Side-chain substitutions in a nanobody directed at a plasmid stabilization protein

The target was a plasmid stabilization protein from Gammaproteobacteria. Its site comprised an N-terminal strand and the neighbouring helices, and the binder was a 122-residue nanobody. All structures and outcomes were computational predictions, without experimental support.

Target sequence: MNIVIADSARLTLLETKAYYNQEQPGLGYDFVQEFINALGRIQTQPEAWTPLSKRTRRCLMKRFPYSIIFRIQKTHNQIQIIDLMHQKRQPKTY

Starting nanobody: EVQLVESGGGLVQPGRSLTLSCAASGFTIRLHAMGWYRQAPGKQRELVAAILGDVTNYADSVKGRFTISRDNAKNSIYLQMNSLRPEDTALYYCALDDGLNLSLEELKPDYWGQGTQVTVSS

Backbone model:
């Protein structure tokens, strides 16, 4: 099942990478690596992750307090990554 | 200087398998999307498979038959092509997206290889 990353999720990833690199050199690259690792886990078992709503699921990232919000589009055989959310921030409606 | 060198193309019979390799130099494959494109005569170049870390995406026409993989130690990606068909005949290109675009539907390649020909014919 192919992964498709929404533009908003991509922009949030890049902003968060910049934030962590300012906190500690190289930490932003570690964040991107853990995000990519999580996408691999999602792709391997897309239905193994906790539902967040009727059509969305979340995957907790390792090492970082962020969740990847995604939706499985079975009719298009795709997994859509729709947001990247800090765990203490108010959830958006999905 | 970034260079991408493809190898492993050739003439094969329908139903057979072939493995393409792309070795990168002048650049360490790390957090960048790479992929295989192909261009058949009279057609536009199309994305066949993309890889980012362990994430893999495929064109519908090759899904289930082709497998993209990565070997970080050899700074290389591969395309295993099984159950080859005459319509898979094309010039195959390795491509590298140097930016964090993370668009696995369509890469924005900054670098291209020279291409390796795959011909599937009886």
């Amino acid at each position: 099942m192919n992964i498709v990353i929404a533009d908003s999720a991509r922009l949030t990833l890049l902003e968060t990478k910049a934030y962590y690199n300012q906190e500690q050199p190289g930490l932003g690259y570690d964040f991107v690596q853990e995000f990519i690792n999580a996408l691999g886990r999602i792709q391997t078992q897309p239905e193994a992750w906790t539902p967040l709503s009727k059509r969305t699921r979340r995957c907790l990232m390792k090492r970082f307090p962020y969740s990847i919000i995604f939706r499985i589009q079975k009719t298009h055989n795709q997994i859509q990554i729709i947001d990247l959310m800090h765990q203490k921030r108010q959830p958006k409606t999905y | 200087e970034v260079q991408l060198v493809e190898s492993g193309g050739g003439l094969v019979q329908p139903g057979r398998s072939l493995t393409l390799s792309c070795a990168a130099s002048g650049f360490t494959i790390r957090l960048h999307a790479m992929g295989w494109y192909r261009q058949a005569p009279g057609k536009q170049r199309e994305l066949v498979a993309a890889i980012l870390g362990d994430v893999t995406n495929y064109a519908d026409s090759v899904k289930g038959r082709f497998t993209i993989s990565r070997d970080n130690a050899k700074n290389s990606i591969y395309l295993q092509m099984n159950s080859l068909r005459p319509e898979d005949t094309a010039l195959y290109y390795c491509a590298l997206d140097d930016g964090l675009n993370l668009s696995l539907e369509e890469l924005k390649p900054d670098y291209w290889g020279q291409g390796t020909q795959v011909t599937v014919s009886s």

Numbering was sequential along each chain, not by an antibody scheme, and all substitutions were in the binder. Initially, Leu31 in its first complementarity-determining region (CDR1) lay against a target helix. CDR2 spanned that helix and the strand, while CDR3 reached target Val4, Arg10, Leu13 and Lys17.

1. Following p.Arg30Lys in CDR1, predicted affinity stayed near that of the starting design, which remained the running best. Arginine had made no persistent contact, and lysine only grazed target Tyr29 and Gln33, consistent with a peripheral position that accepted either basic side chain.

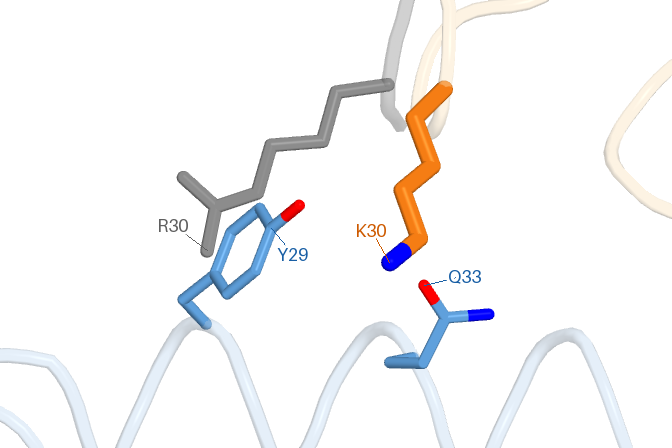
The p.Arg30Lys substitution beside target Tyr29 and Gln33, with the old side chain gray, the new one orange and target residues blue. The close-ups each come from a single predicted structure, whose polar contacts are dashed; the description keeps to bonds found in a majority of the models.

2. After p.Leu31Gly in CDR1, predicted affinity was far lower. Leucine had rested against target Tyr29, Val32, Gln33 and Ile36, whereas the glycine variant could not be placed reliably. Removing the side chain presumably left this largely nonpolar patch uncovered.

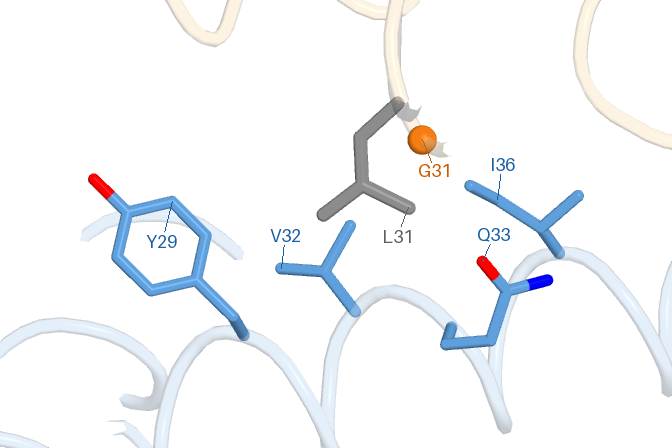
The p.Leu31Gly substitution with target Tyr29, Val32, Gln33 and Ile36.

3. Grafting p.Arg30Lys/p.Leu31Phe/p.Asp54Lys onto the running best greatly loosened its modelled grip. No dependable pose emerged. Phenylalanine may have been too bulky for the helical patch that leucine had covered, but the charge reversal at CDR2 position 54, on the fringe of target Gln43, could also have contributed.

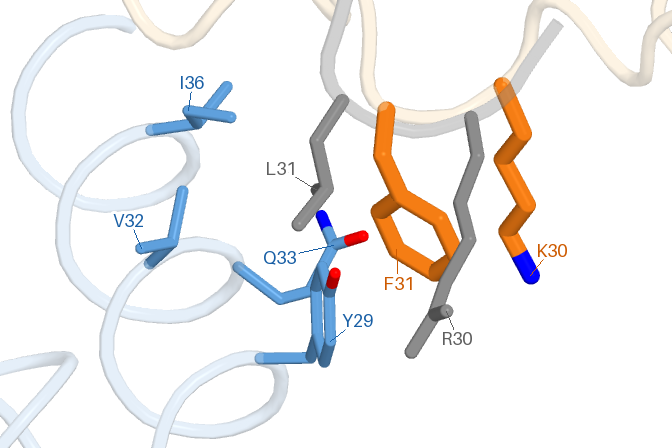
The p.Leu31Phe/p.Arg30Lys substitutions with target Tyr29, Val32, Gln33 and Ile36.

4. Binding after p.Asp54Phe/p.Val55Gln/p.Thr56Leu in CDR2 was predicted to be much weaker. Binder Val55 had nestled against target Ile3 and Leu39, and binder Thr56 had formed a backbone hydrogen bond to target Gln43. The variant's placement was uncertain. Polar glutamine plausibly suited valine's aliphatic partners poorly, although its effect was not isolated.

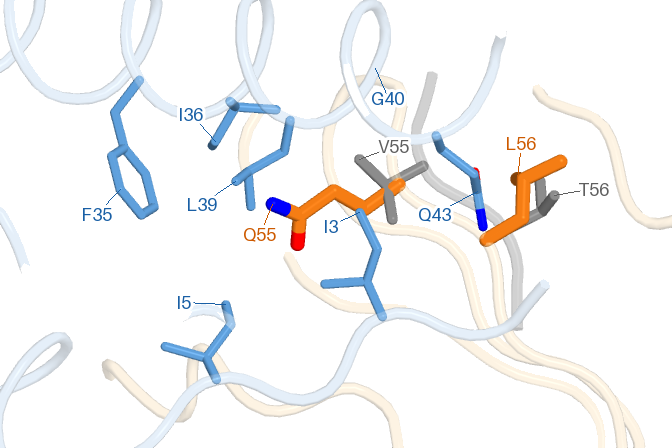
The p.Val55Gln/p.Thr56Leu substitutions laid onto the earlier pose, near target Ile3, Leu39 and Gln43.

5. With p.Leu102Ile in CDR3, the nanobody was expected to bind much as before, and the running best stood. Isoleucine preserved the hydrophobic contact with target Leu13. A backbone hydrogen bond from binder Asn101 to target Arg10 disappeared without evident cost.

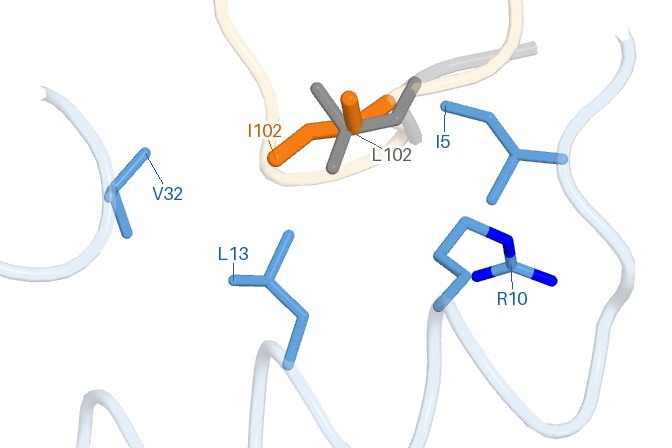
The p.Leu102Ile substitution with target Ile5, Arg10, Leu13 and Val32.

6. When p.Tyr58Leu was introduced into CDR2, the modelled complex was about as tight, and the substitution was not retained. Both residues bonded to target Asn2 through the backbone, which probably explained why the aromatic ring was dispensable.

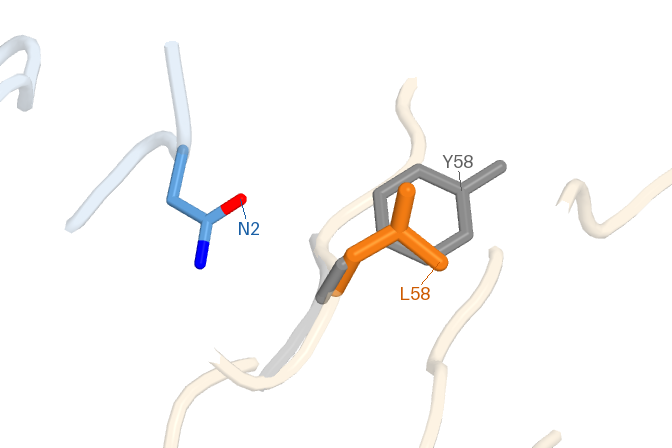
The p.Tyr58Leu substitution beside target Asn2.

7. Following p.Val55Ile/p.Ser103Arg/p.Leu104Val, predicted affinity decreased relative to the running best. Binder Ile55 still met target Ile3 and Leu39, and Val104 in CDR3 engaged Ile3 more closely than leucine had, but binder Asn57 lost its packing there. Replacing an unengaged serine, Arg103 formed a salt bridge with target Asp7 while lying against the like-charged Arg10. Crowding at the strand or charge repulsion may have outweighed the gains.

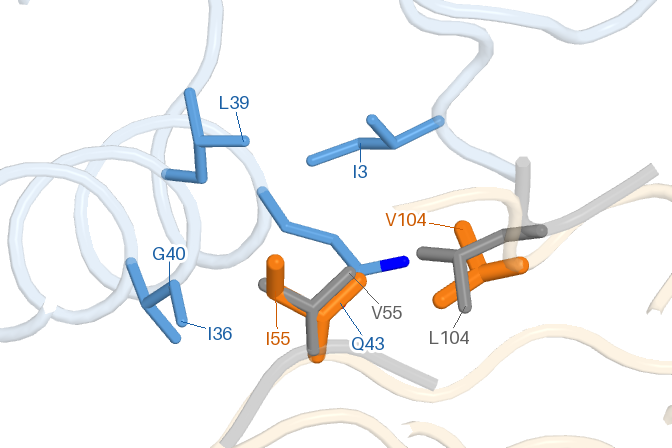
The p.Val55Ile/p.Leu104Val substitutions with target Ile3, Ile36 and Leu39.

8. After p.Asn57His in CDR2, computed affinity was far lower. Asparagine had fitted against target Asn2 and Ile3 and hydrogen-bonded to the Ile3 backbone; histidine yielded no reliable pose. A small amide pairs readily with an exposed strand edge, and the larger ring probably could not reproduce that geometry.

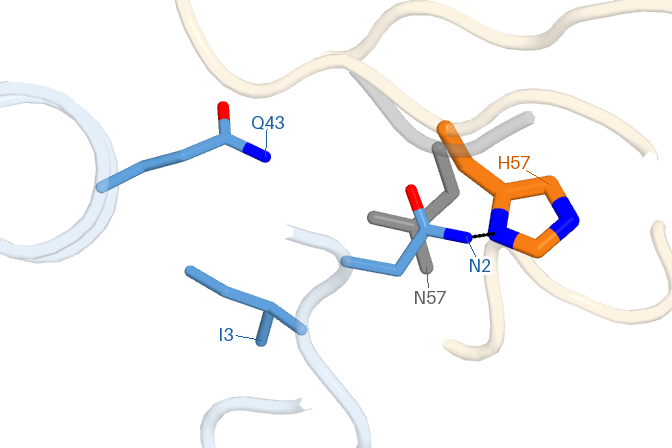
The p.Asn57His substitution with target Asn2, Ile3 and Gln43.

9. Grafting p.Leu52Tyr/p.Asn57Tyr/p.Ser103Glu onto the running best sharply loosened its predicted grip. Binder Leu52 had contacted target Ile36, Asn57 had held the strand, and Ser103 had lacked a steady partner. The variant could not be positioned with confidence. Another ring replacing the amide at position 57 was a likely cause, though not separable from the other substitutions.

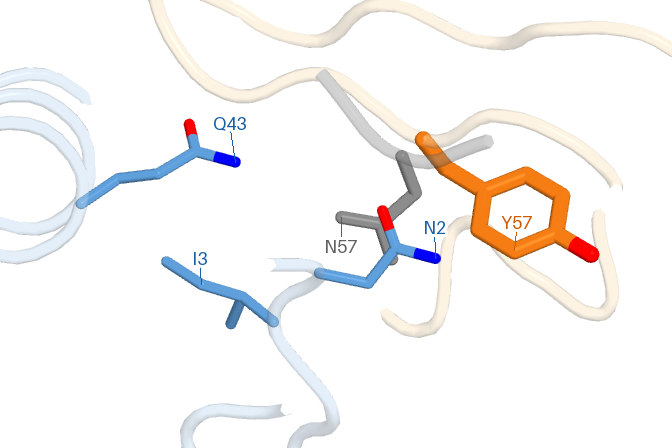
The p.Asn57Tyr substitution with target Asn2, Ile3 and Gln43.

10. Binding after p.Asn101Gly/p.Ser103Glu/p.Asp110Leu in CDR3 was predicted to be stronger, and this variant became the running best. Binder Glu103 gained a salt bridge with target Arg10, while position 101 gave up its backbone bond to that arginine and binder Leu100 left target Lys17. Position 110 made no lasting contact before or after. The charge pair offered the simplest explanation, but the gain belonged to the three substitutions together.

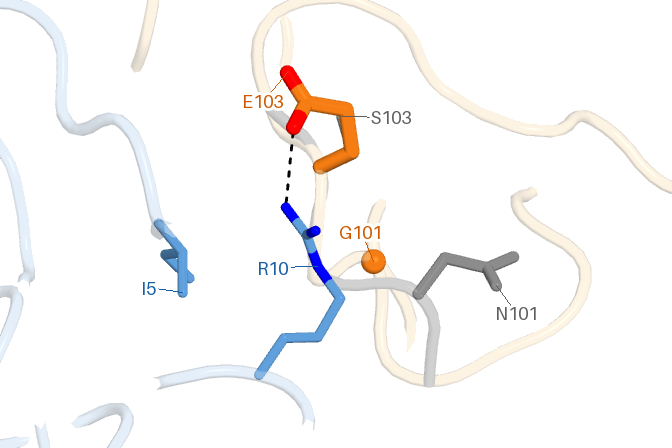
The p.Ser103Glu/p.Asn101Gly substitutions with target Ile5 and Arg10.

11. With p.Gly99Glu in CDR3, the nanobody was expected to bind more avidly, and the substitution was carried forward. Where glycine had lacked a partner, glutamate formed a salt bridge with target Lys17 and a hydrogen bond to target Tyr29, apparently supplying both the charge and the reach for this pair. Binder Leu100 also gained contact with target Leu14, and binder Glu105 a hydrogen bond to target Asn2.

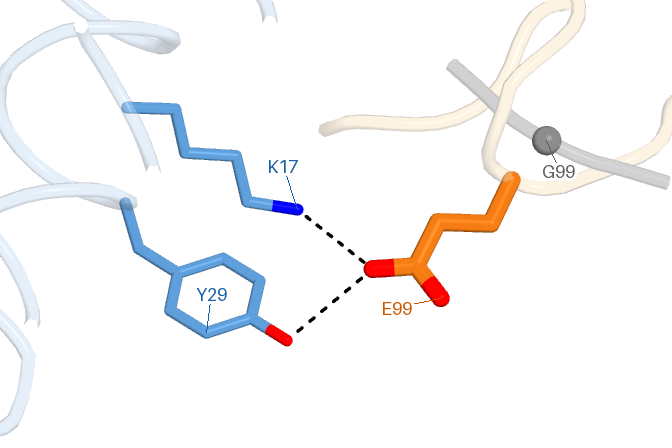
The p.Gly99Glu substitution with target Lys17 and Tyr29.

12. When p.Glu103Arg was introduced into CDR3, the predicted tightness of the complex was essentially unchanged, and glutamate was kept. Glutamate had paired with target Arg10 while lying near target Asp7; arginine paired with Asp7 while lying near Arg10. Either charge thus seemed to combine an attraction with a repulsion. Binder Glu105 lost its hydrogen bond to target Asn2 without apparent penalty.

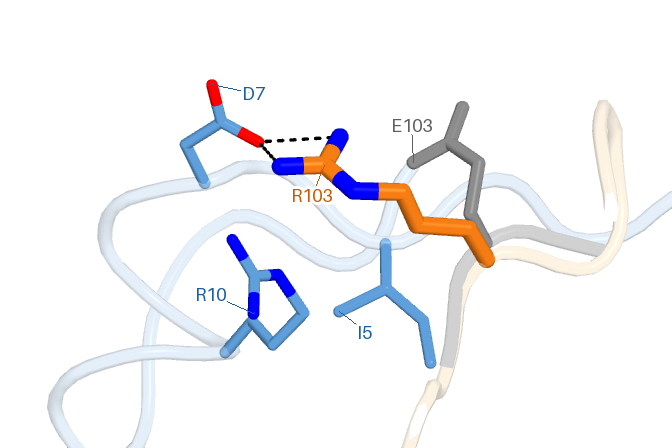
The p.Glu103Arg substitution with target Ile5, Asp7 and Arg10.

13. Following p.Lys108Thr in CDR3, computed affinity was maintained, leaving the running best in place. Neither residue engaged the target consistently, so the positive charge there appeared to matter little.

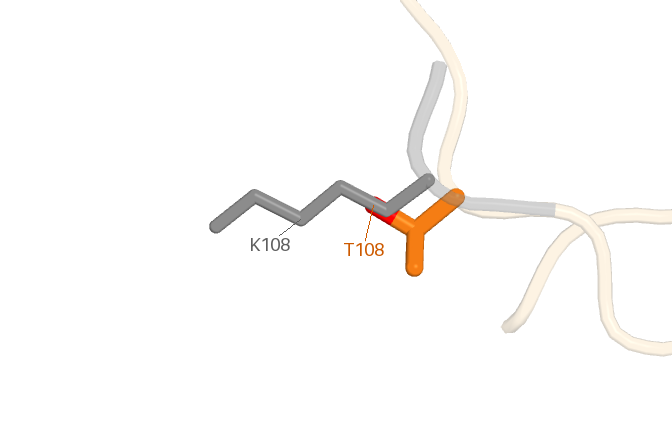
The p.Lys108Thr substitution, with no target residue near enough to draw.

14. After p.Val55Gln/p.Tyr58Thr/p.Glu105Ser, predicted affinity was much lower. No trustworthy pose remained. In CDR2, Val55 had covered target Ile3 and Leu39 and Tyr58 had made a backbone bond to target Asn2; in CDR3, Glu105 had engaged target Asn2 and Val4. Glutamine at position 55 was again suspect, although shortening Glu105 could also have weakened contact with the strand.

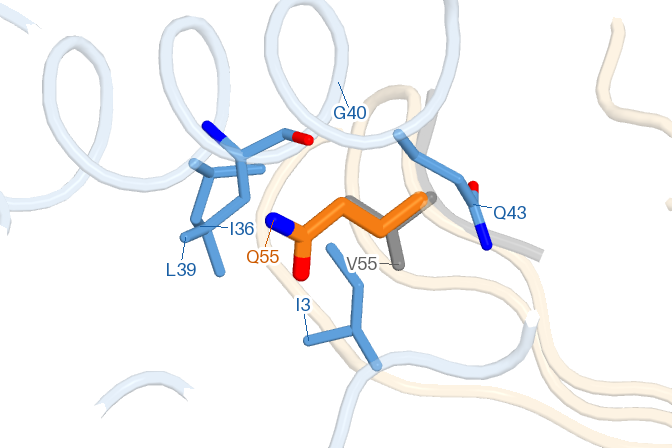
The p.Val55Gln substitution laid onto the earlier pose, near target Ile3, Ile36 and Leu39.

15. Grafting p.Leu31Gly/p.Glu99Asp/p.Leu102Ile onto the running best greatly loosened its computed grip. At binder position 31, packing against target Tyr29 and Gln33 dwindled to a marginal contact with Gln33. The shorter Asp99 lost target Lys17 and Tyr29 and merely brushed Arg10. Binder Ile102 still met target Arg10 and Leu13, but lacked the Ile5 contact and backbone bond to Arg10 that leucine had by then acquired. Binder Glu105 also lost its hydrogen bond. Given trial 2, Gly31 probably contributed substantially.

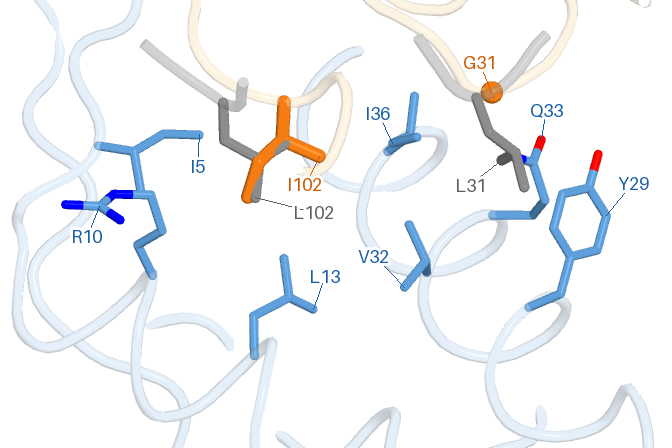
The p.Leu102Ile/p.Leu31Gly substitutions with target Ile5, Arg10, Leu13, Tyr29 and Gln33.

16. Binding after p.His32Lys/p.Asp54Gly/p.Leu102Ile was predicted to be far weaker. CDR1 position 32 had no stable contact in either form, and position 54 remained marginal beside target Gln43. Binder Ile102 again forfeited target Ile5 and the backbone bond to Arg10, and binder Glu105 its bond to target Asn2. These changes did not clearly account for so large a decline.

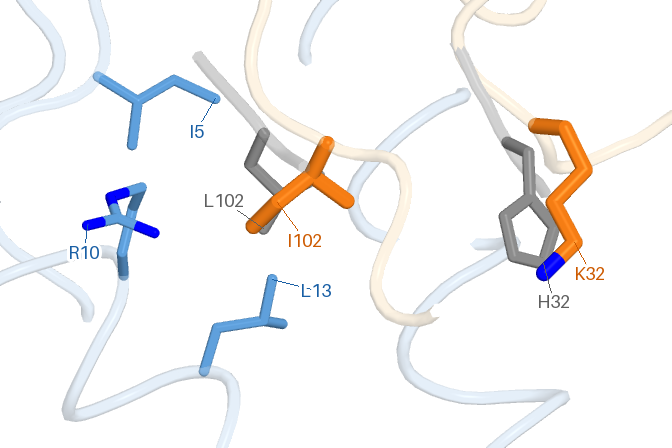
The p.Leu102Ile/p.His32Lys substitutions with target Ile5, Arg10 and Leu13.

17. With p.Asp98Glu in CDR3, the nanobody was predicted to bind more avidly, giving a new running best. Neither acid contacted the target steadily, so direct contacts did not explain the gain. Binder Glu103, however, no longer lay close to the like-charged target Asp7, suggesting that a loop adjustment had relieved repulsion.

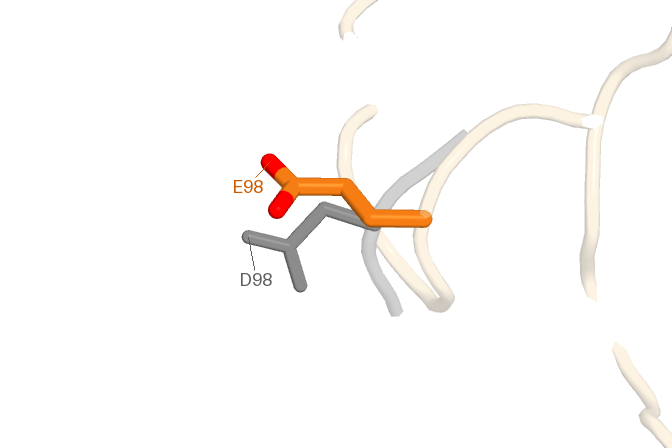
The p.Asp98Glu substitution, with no target residue near enough to draw.

18. When p.Asp54Gly/p.Leu100Ile/p.Leu102Ile was introduced, the modelled complex was weaker. Position 54 stayed peripheral, while binder Ile100 kept target Lys17 but lost Val32. Binder Ile102 only skimmed target Arg10, without leucine's backbone bond or its contact with target Ile5. Branching nearer the backbone may have suited this version of CDR3 poorly, although Ile102 had been tolerated in the starting loop and an effect of Gly54 could not be excluded.

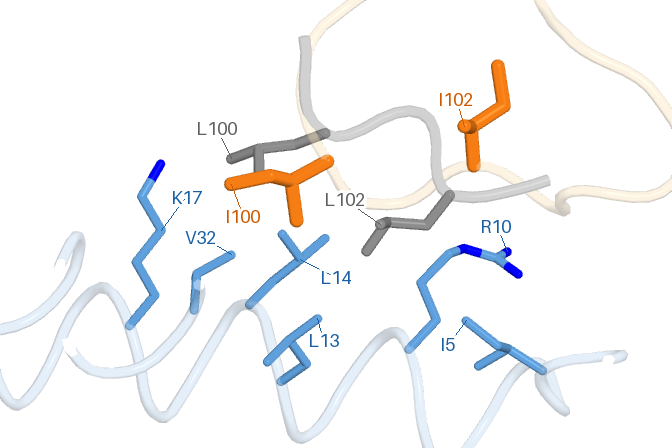
The p.Leu100Ile/p.Leu102Ile substitutions with target Ile5, Arg10, Lys17 and Val32.

The best design overall came from trial 17. It carried p.Asp98Glu/p.Gly99Glu/p.Asn101Gly/p.Ser103Glu/p.Asp110Leu and was predicted to bind far better than the starting nanobody, with a confidently modelled interface.

Final nanobody: EVQLVESGGGLVQPGRSLTLSCAASGFTIRLHAMGWYRQAPGKQRELVAAILGDVTNYADSVKGRFTISRDNAKNSIYLQMNSLRPEDTALYYCALDEELGLELEELKPLYWGQGTQVTVSS

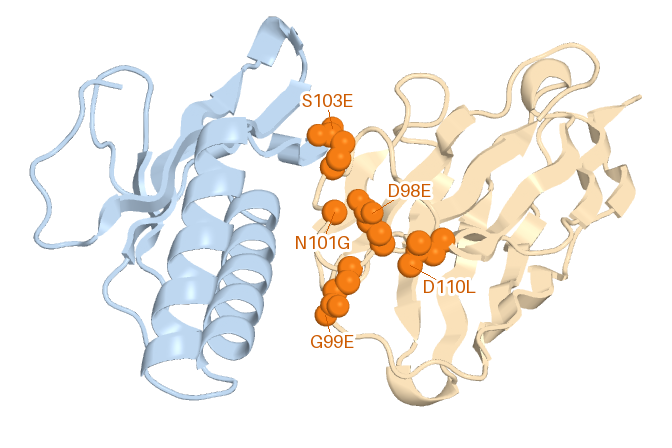
The whole final complex, with the target pale blue, the binder pale orange and side chains differing from the start as orange spheres.

Taken together, the predictions favored aliphatic side chains over the target's nonpolar surface: binder Leu31 against target Tyr29 and Val32, binder Leu52 against target Ile36, and binder Val55 against target Ile3 and Leu39. In the final CDR3, Leu100 covered target Lys17 and Val32, and Leu102 covered target Ile5 and Arg10. Along the target strand, they favored the small amide of binder Asn57, accompanied by Glu105 and the backbone of position 58.

They also favored glutamates in CDR3, near the target's basic helical residues. Binder Glu98 and Glu99 each helped as single substitutions, although the salt bridge from Glu99 to target Lys17 was not among the final model's main contacts. Binder Glu103 paired with target Arg10, but arginine had served comparably there. The predictions argued against glycine at binder position 31 and rings at 57 and, from combined substitutions only, against glutamine at 55 and isoleucine at 100 or 102 in the remodelled loop.